Reshaping a minibinder's interface with a DUF4440 protein

The starting design was a 71-residue minibinder of three helices, modelled against a DUF4440 domain-containing protein from Actinomycetes. Its third helix made most of the contacts, lying across the target's strands and neighbouring loops. All structures and outcomes here were computed, and real binding may differ from these predictions.

Target sequence: MSDSDLQEIRDVVARIEHAQHGELVEEFVSLFRADAVWTTGHGKRLYGRDAIAEFTAGVLPGSTAEGTATYEVDRVLFLRPDVAAVTVRQQYRSRSGAETAAGAPMYVMTKEDGRWLLAANQNTIVVGSA

Starting binder sequence: SEREERQRAYRELIRQSREAAADPDVTPETLEALRRASEELAPQIADVQLMFLALWHHRLSRKLRRIRARQ

The predicted pose of the binder on its target:
């Protein structure tokens, strides 16, 4: 692994946040491998980028009206030079600031043709974090 | 559209949940209805929305348990 790999991984996480905040369906979906798996915070399993795109198009538009989340890389564990397990701290905040919640997702990322892509995303709600 | 209807349902459910959490006279029946509505809506919304819904679901579930323990 290298310092440029760490920065590229942080950049992918920043693009996740940007796409979610801007409700950018295609930008969000483009971060996934074609065969990626996303387990949503409710436990819904989305197998493959096509399924992820369909779900995202159905839910992401309008989703930030009452609040948004920030995403910060917590730790990166390189399983191989081109495979990483990435823990993320999410802080959800309503637009008024009165309600907050936390998430603790894990992302598995692989480097494909010089780009880090999401292979598996597991969203996790942190109970009692408000 | 169905998406617009879901978004309205989400906003109303959040409003009702906040109100119920603050209401000292809320009934168990009202809390149960809000719990069921939250569970039905959860798989149909974005994760950012789910996180706020889960916050209120947790708070209302705790409140219901306290009310039931006193009965």
């Amino acid at each position: 692994m290298s310092d440029s790999d760490l920065q590229e991984i942080r950049d992918v996480v920043a693009r996740i946040e940007h796409a979610q905040h801007g409700e950018l369906v295609e930008e969000f979906v483009s971060l996934f491998r074609a065969d990626a798996v996303w387990t949503t915070g409710h436990g819904k399993r989305l197998y493959g980028r096509d399924a992820i795109a369909e779900f995202t198009a159905g839910v992401l538009p309008g989703s930030t009206a009452e609040g948004t989340a920030t995403y910060e890389v917590d730790r990166v564990l390189f399983l191989r030079p081109d495979v990483a397990a990435v823990t993320v701290r999410q802080q959800y905040r309503s637009r008024s600031g009165a309600e907050t919640a936390a998430g603790a997702p894990m992302y598995v990322m692989t480097k494909e043709d010089g780009r880090w892509l999401l292979a598996a995303n597991q969203n996790t709600i942190v109970v009692g974090s408000a | 559209s169905e998406r617009e209807e879901r978004q309205r349902a989400y906003r109303e459910l959040i409003r009702q949940s906040r109100e119920a959490a603050a209401d000292p006279d809320v009934t168990p029946e009202t809390l149960e209805a809000l719990r069921r509505a939250s569970e039905e809506l959860a798989p149909q919304i974005a994760d950012v929305q789910l996180m706020f819904l889960a916050l209120w679901h947790h708070r209302l579930s705790r409140k219901l348990r306290r009310i039931r323990a006193r009965q």

On the third helix, binder residues Val48, Met51 and Phe52 gathered around the target's Tyr92, while Leu50, Met51 and Ala54 met the target's Ile125. The turn leading into this helix rested on target residues His42 and Val59. From the first helix, the binder's Arg6 hydrogen-bonded to the backbone of the target's Gly58, and its Arg18 formed a salt bridge with the target's Glu99. Each new design was made from the best so far, called the current lead, and compared with it. Replacements always refer to the binder.

The first design changed Asp47 to Asn at the start of the third helix. The aspartate had touched the target's Thr40 and hydrogen-bonded to its Asn123 and Gly41 backbone. Predicted affinity was higher, and this design became the current lead. The asparagine bonded to the target's Tyr92 and Asn123. A neutral amide can both donate and accept hydrogen bonds and costs less to bury than a carboxylate, which may explain the gain.

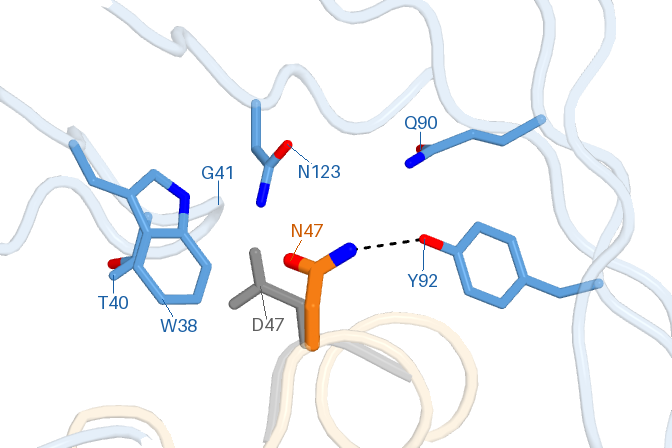
Asp47 to Asn near target Gly41, Tyr92 and Asn123, with the old side chain in gray, the new one in orange and target residues in blue. Dashes in these pictures mark polar contacts in a single prediction; the discussion ignores those that don't recur across predictions.

Ala46, in the loop before the third helix, rested against the target's Val59 and was replaced with Ser. The design scored level with the current lead and was not kept. Serine held the same contact, with minor shifts nearby, suggesting that an added hydroxyl fitted but offered nothing useful.

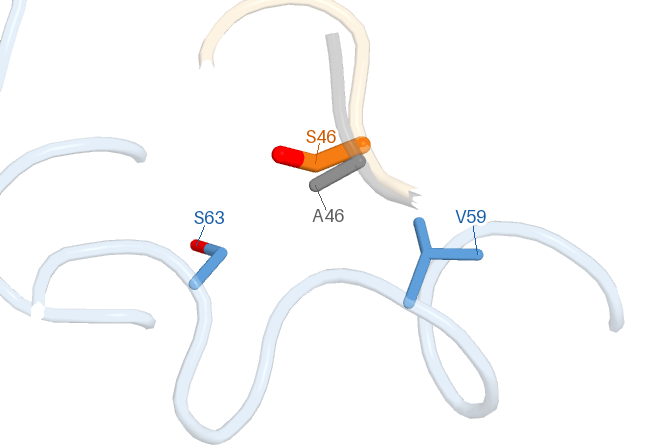
Ala46 to Ser beside target Val59 and Ser63.

The next design paired Pro43 to Gly with Asn47 to Asp. The loop proline had leaned on the target's His42, and the asparagine had bonded to its Tyr92 and Asn123. Predicted affinity fell, and both replacements were dropped. Glycine only grazed the target, while aspartate resumed its original contacts. Undoing the earlier gain could account for the loss, although a more flexible loop may have contributed.

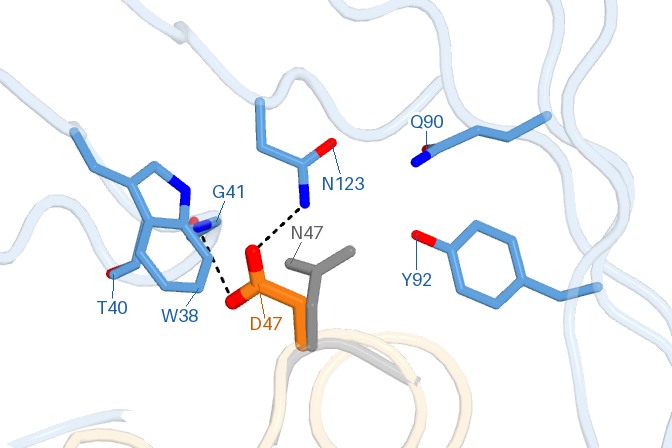
Asn47 to Asp among target Thr40, Gly41, Tyr92 and Asn123.

Met51, which lay against the target's Tyr92 and Ile125 from the third helix, was changed to Phe. This design scored below the current lead and was set aside. The ring kept both contacts and also reached target residues Ala101, Ala102 and Gly103. Touching more surface was evidently not enough, perhaps because a rigid ring adapted less well than flexible methionine.

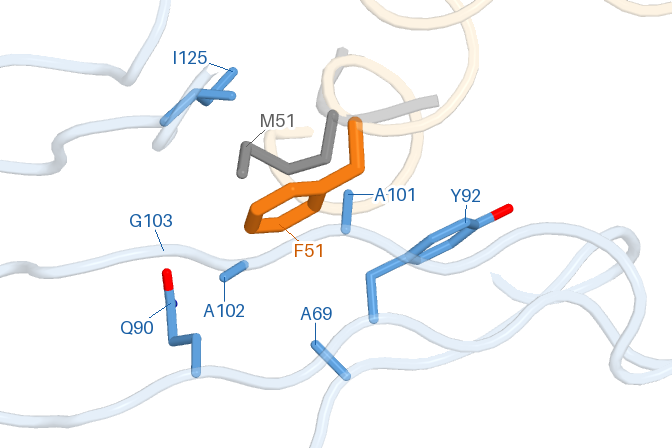
Met51 to Phe near target Tyr92, Ala101, Ala102, Gly103 and Ile125.

The same methionine, between the target's Tyr92 and Ile125, was then replaced with Tyr. Predicted affinity was essentially unchanged, so methionine stayed. Tyrosine covered much the same surface as phenylalanine but added a hydrogen bond to the backbone of the target's Thr124. That bond may have offset the cost of fitting a ring here.

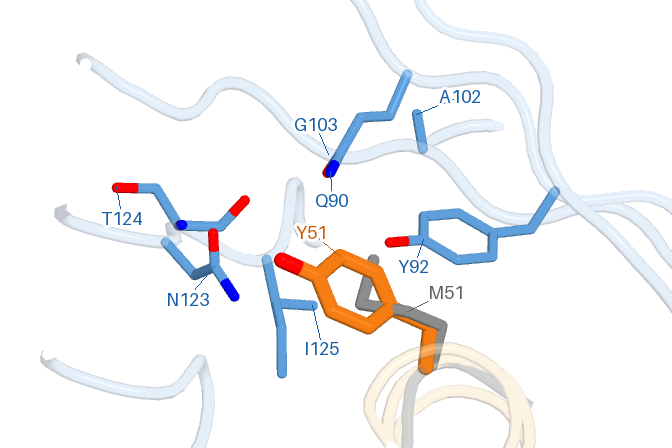
Met51 to Tyr near target Tyr92, Thr124 and Ile125.

Tyr10 to Phe, in the first helix, was combined with Gln44 to Asp, in the loop. The old residues had only brushed the target's Glu66 and Val59, respectively. The pair scored above the current lead and took its place. Phe10 settled against the target's Glu66, and Asp44 formed a salt bridge with the target's Lys44, while the binder's Asn47 lost its bond to the target's Tyr92. Closer packing and the new charge pair were both plausible benefits, but neither replacement was tested alone.

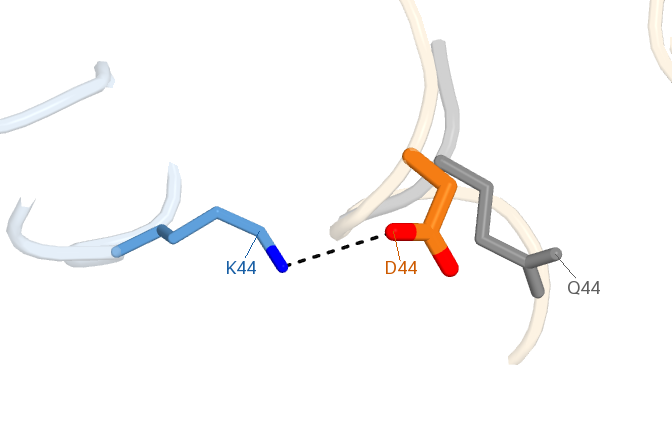
Gln44 to Asp in the binder, facing the target's Lys44.

Gln49, early in the third helix and in contact with the target's Ser63, was changed to Met. The result was a lower predicted affinity, and the current lead stood. Methionine still touched that serine, but the binder's Asn47 traded its bond with the target's Asn123 for one with Tyr92. A polar amide may suit this target loop better than a nonpolar chain of similar length.

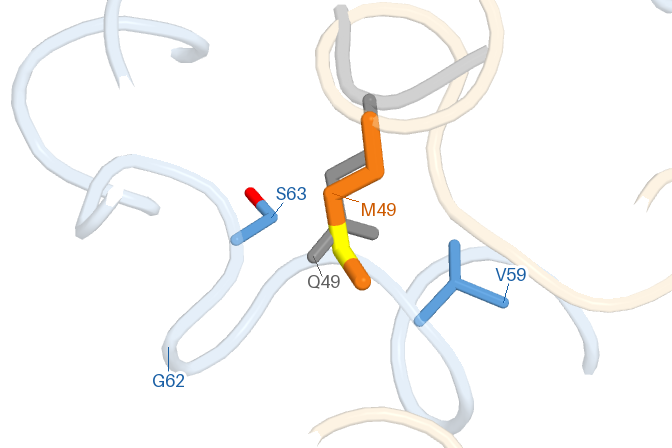
Gln49 to Met beside target Val59, Gly62 and Ser63.

Farther along the third helix, His58 touched the target's Gly128 and was replaced with Ser. The score hardly moved, and the replacement was not adopted. Serine made no lasting contact with the target, so the histidine's contact at this edge probably contributed little.

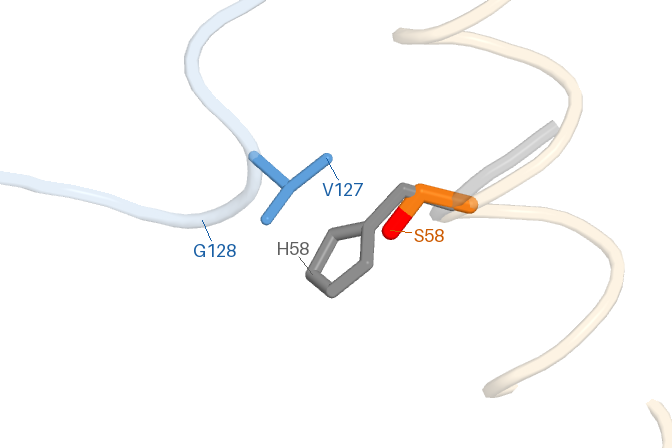
His58 to Ser near target Val127 and Gly128.

Another design changed Gln49, the neighbour of the target's Ser63, to Leu. It scored far below the current lead and was discarded. No reliable bound arrangement emerged, leaving no contacts to interpret. Leucine, like methionine, lacks the amide, and its branching may have made the fit harder still.

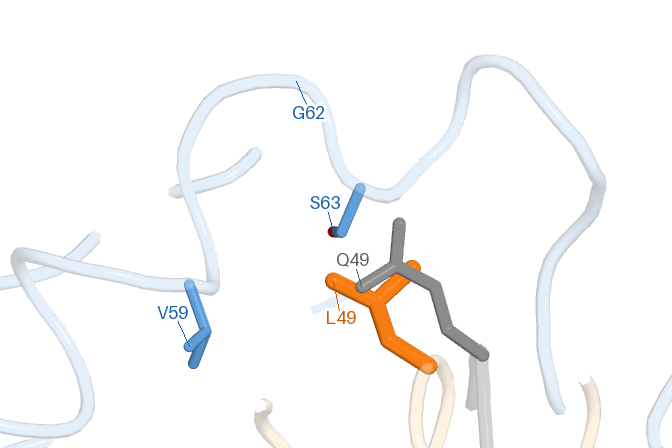
Gln49 to Leu near target Val59, Gly62 and Ser63.

Phe10, which lay against the target's Glu66, was replaced with His. Predicted affinity dropped sharply, and phenylalanine was retained. The model could not place this binder with confidence. Since both tyrosine and phenylalanine had been accommodated, the position may need a larger, more hydrophobic ring than histidine offers.

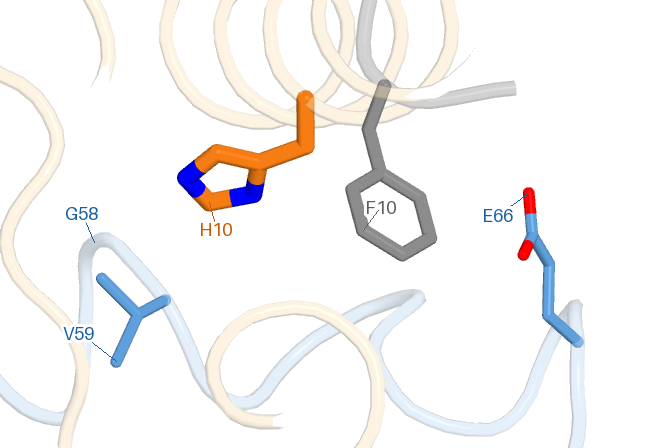
Phe10 to His near target Gly58, Val59 and Glu66.

Ala46, the loop residue resting on the target's Val59, was next changed to Arg. The design fell far below the current lead and was rejected, its position on the target uncertain. Alanine and serine had both fitted, so a long, charged side chain probably exceeded the available room.

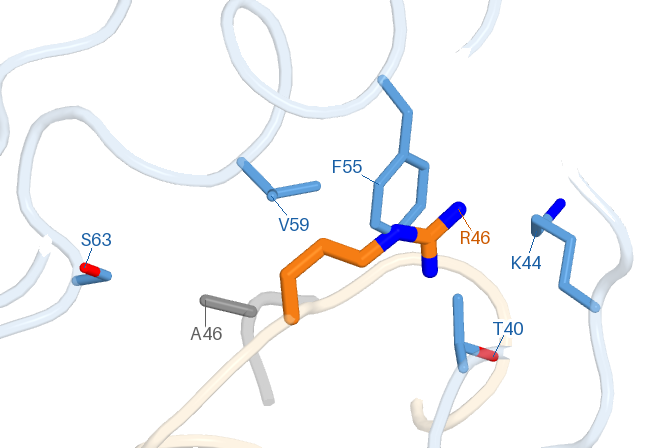
Ala46 to Arg, overlaid on the earlier design's pose, near target Lys44, Phe55 and Val59.

Near the start of the first helix, Arg3 lay against the target's Gly58 and Pro61 and was replaced with Tyr. Predicted affinity was lower, so arginine remained. Tyrosine hydrogen-bonded to the target backbone at Pro61 and Gly62, but the binder's Gln7 lost its own bond to that Pro61. The new bonds may have come at the expense of an existing one, along with the contact at the target's Gly58.

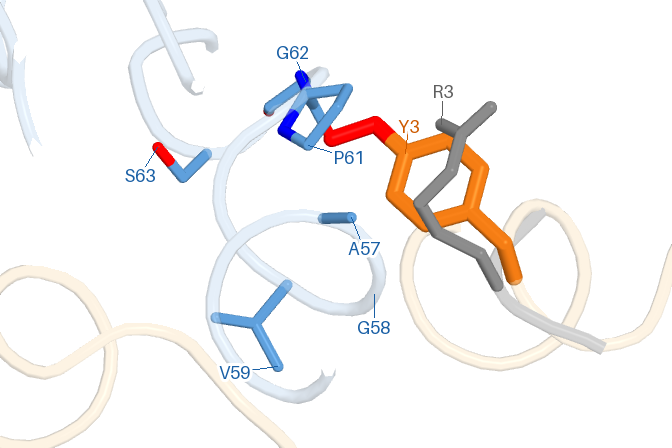
Arg3 to Tyr beside target Gly58, Pro61 and Gly62.

Arg18, the first-helix residue paired with the target's Glu99, was changed to Tyr. This design scored below the current lead and went no further. Tyrosine hydrogen-bonded to the glutamate, and the binder's Arg59 took up a salt bridge with it, but the binder's Trp56 lost contact with it. A neutral hydroxyl apparently substituted poorly for a positive charge here, even with a second arginine stepping in.

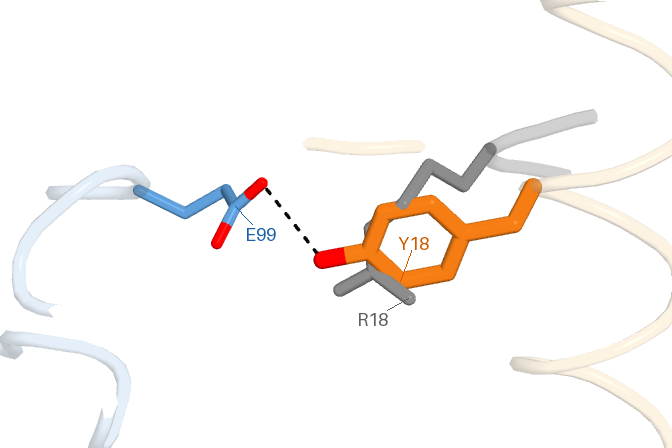
Arg18 to Tyr opposite target Glu99.

Ile45, a loop residue with only glancing contacts to the target's Phe55 and Val59, was shortened to Val. Predicted affinity stayed about the same, and isoleucine was kept. Valine sat just as loosely, suggesting that the missing methyl group had done little at the interface.

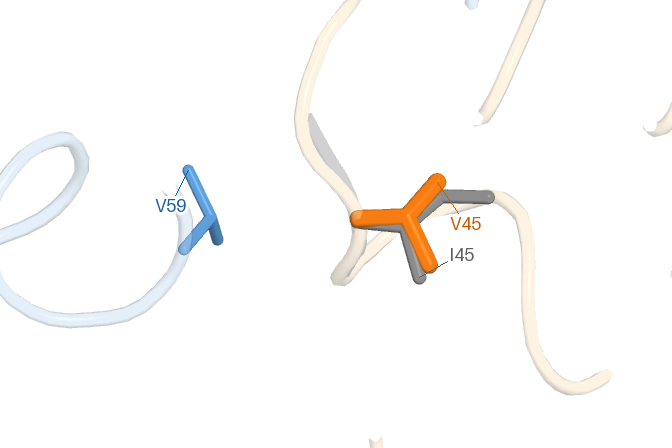
Ile45 to Val near target Val59.

In the third helix, Phe52 touched the target's Glu66, Tyr92 and Glu99 and was replaced with Leu. The design scored above the current lead and succeeded it. Leucine kept the same partners. The binder's Trp56 gained a hydrogen bond to the target's Glu99, and its Met51 shifted from the target's Gln90 toward Ala101. The smaller side chain may have preserved the hydrophobic contact while letting its neighbours settle more comfortably.

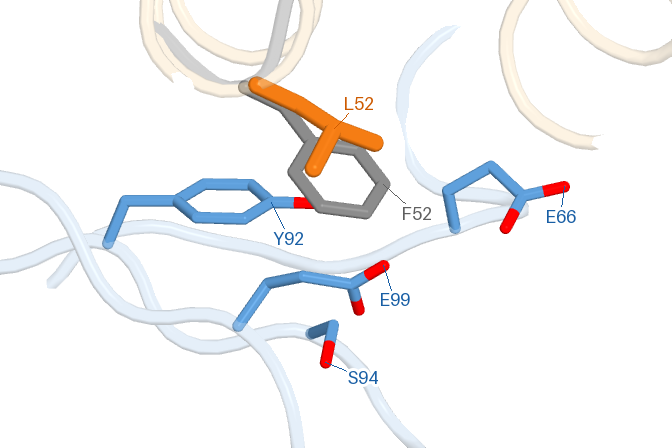
Phe52 to Leu among target Glu66, Tyr92, Ser94 and Glu99.

Gln49, still against the target's Ser63, was then changed to Thr. Predicted affinity was much lower, no dependable pose was found, and glutamine stayed. Threonine is polar but short, and its branching close to the backbone suits helices poorly. Together with methionine and leucine, it suggested that both reach and an amide mattered here, although the contacts alone did not show why.

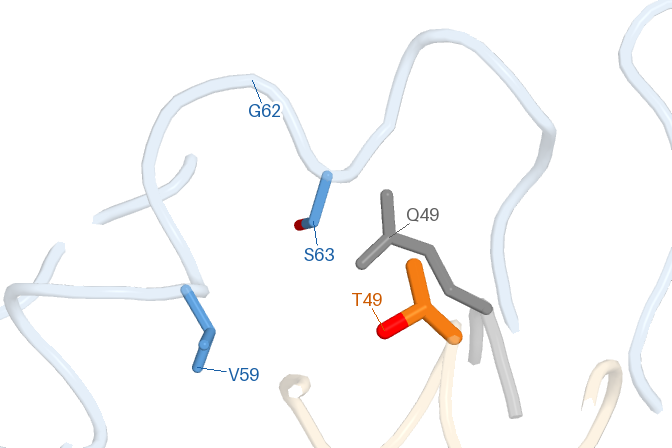
Gln49 to Thr near target Val59, Gly62 and Ser63.

Leu55, in the third helix, contacted the target's Glu99 and Ala130 and was replaced with Phe. The design roughly tied with the current lead and was not carried forward. The ring touched the glutamate but lost the alanine, so extra bulk seemed to be tolerated without reward.

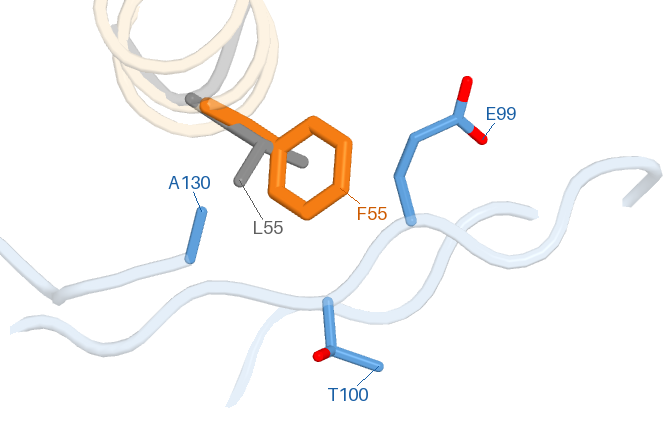
The binder's Leu55 to Phe near target Glu99, Thr100 and Ala130.

Arg6, which hydrogen-bonded from the first helix to the backbone of the target's Gly58, was changed to Phe. A steep fall in predicted affinity ruled this design out, and its placement on the target was unresolved. Phenylalanine's side chain cannot donate a hydrogen bond, so the loss of an anchor was a likely cause, though the ring might also have crowded the site.

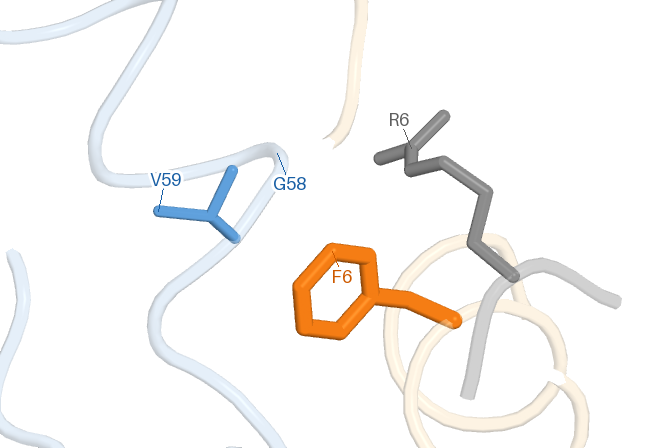
Arg6 to Phe, overlaid on the earlier design's pose, beside target Gly58 and Val59.

Arg11 to Glu was tried together with Asn47 to Gln. The first-helix arginine had only skimmed the target's Glu66, whereas the asparagine bonded to its Gln90 and Asn123. The pair scored far below the current lead, gave no trustworthy pose and was not kept. The new glutamate may have been repelled by the target's Glu66, or the longer amide may have overshot its partners. The two effects could not be separated.

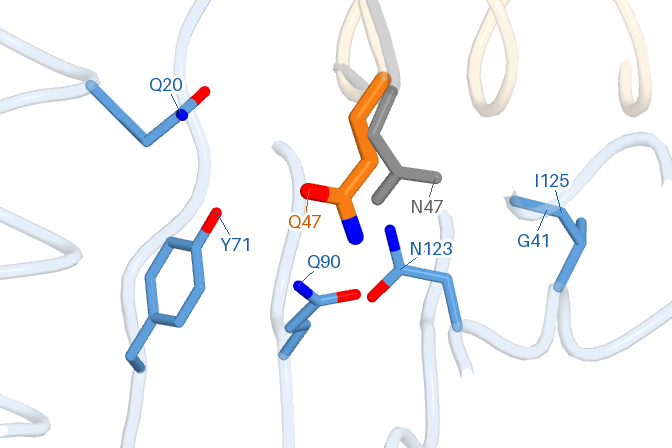
Asn47 to Gln, overlaid on the earlier design's pose, near target Gly41, Gln90 and Asn123.

The best design overall therefore carried Tyr10 to Phe, Gln44 to Asp, Asp47 to Asn and Phe52 to Leu. Its predicted affinity was far higher than that of the starting design, and its interface was modelled with confidence.

Final binder sequence: SEREERQRAFRELIRQSREAAADPDVTPETLEALRRASEELAPDIANVQLMLLALWHHRLSRKLRRIRARQ

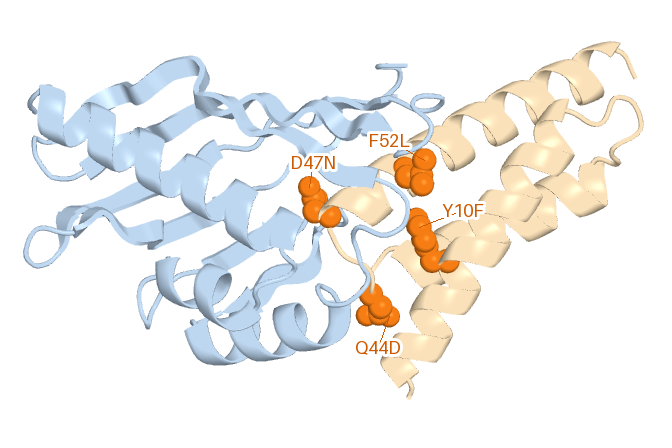
The final complex, with the target in pale blue, the binder in pale orange and the side chains that differ from the start as orange spheres.

The predictions favored a binder with moderately sized hydrophobic side chains over the target's Tyr92 and Ile125, supplied by Val48, Leu50, Met51 and Leu52. Leucine was preferred to phenylalanine at binder position 52, and aromatic rings brought no gain at 51 or 55. Beside this core, the models favored neutral amides: Asn47 facing the target's Gln90 and Asn123, and Gln49 against its Ser63.

Around the rim, the predictions favored Arg6 bonding to the backbone of the target's Gly58, Arg3 against its Pro61, and Arg18 pairing with its Glu66 and Glu99. Phe10 against the target's Glu66 and Asp44 opposite its Lys44 were favored as a pair. Binder position 46 suited a small residue, while 45 and 58 tolerated smaller ones. The choices to avoid, by these predictions, were a long charged side chain at binder position 46, a negative charge at 47, histidine at 10, nonpolar or short substitutes for Gln49, and aromatic rings in place of the arginines at 3, 6 and 18.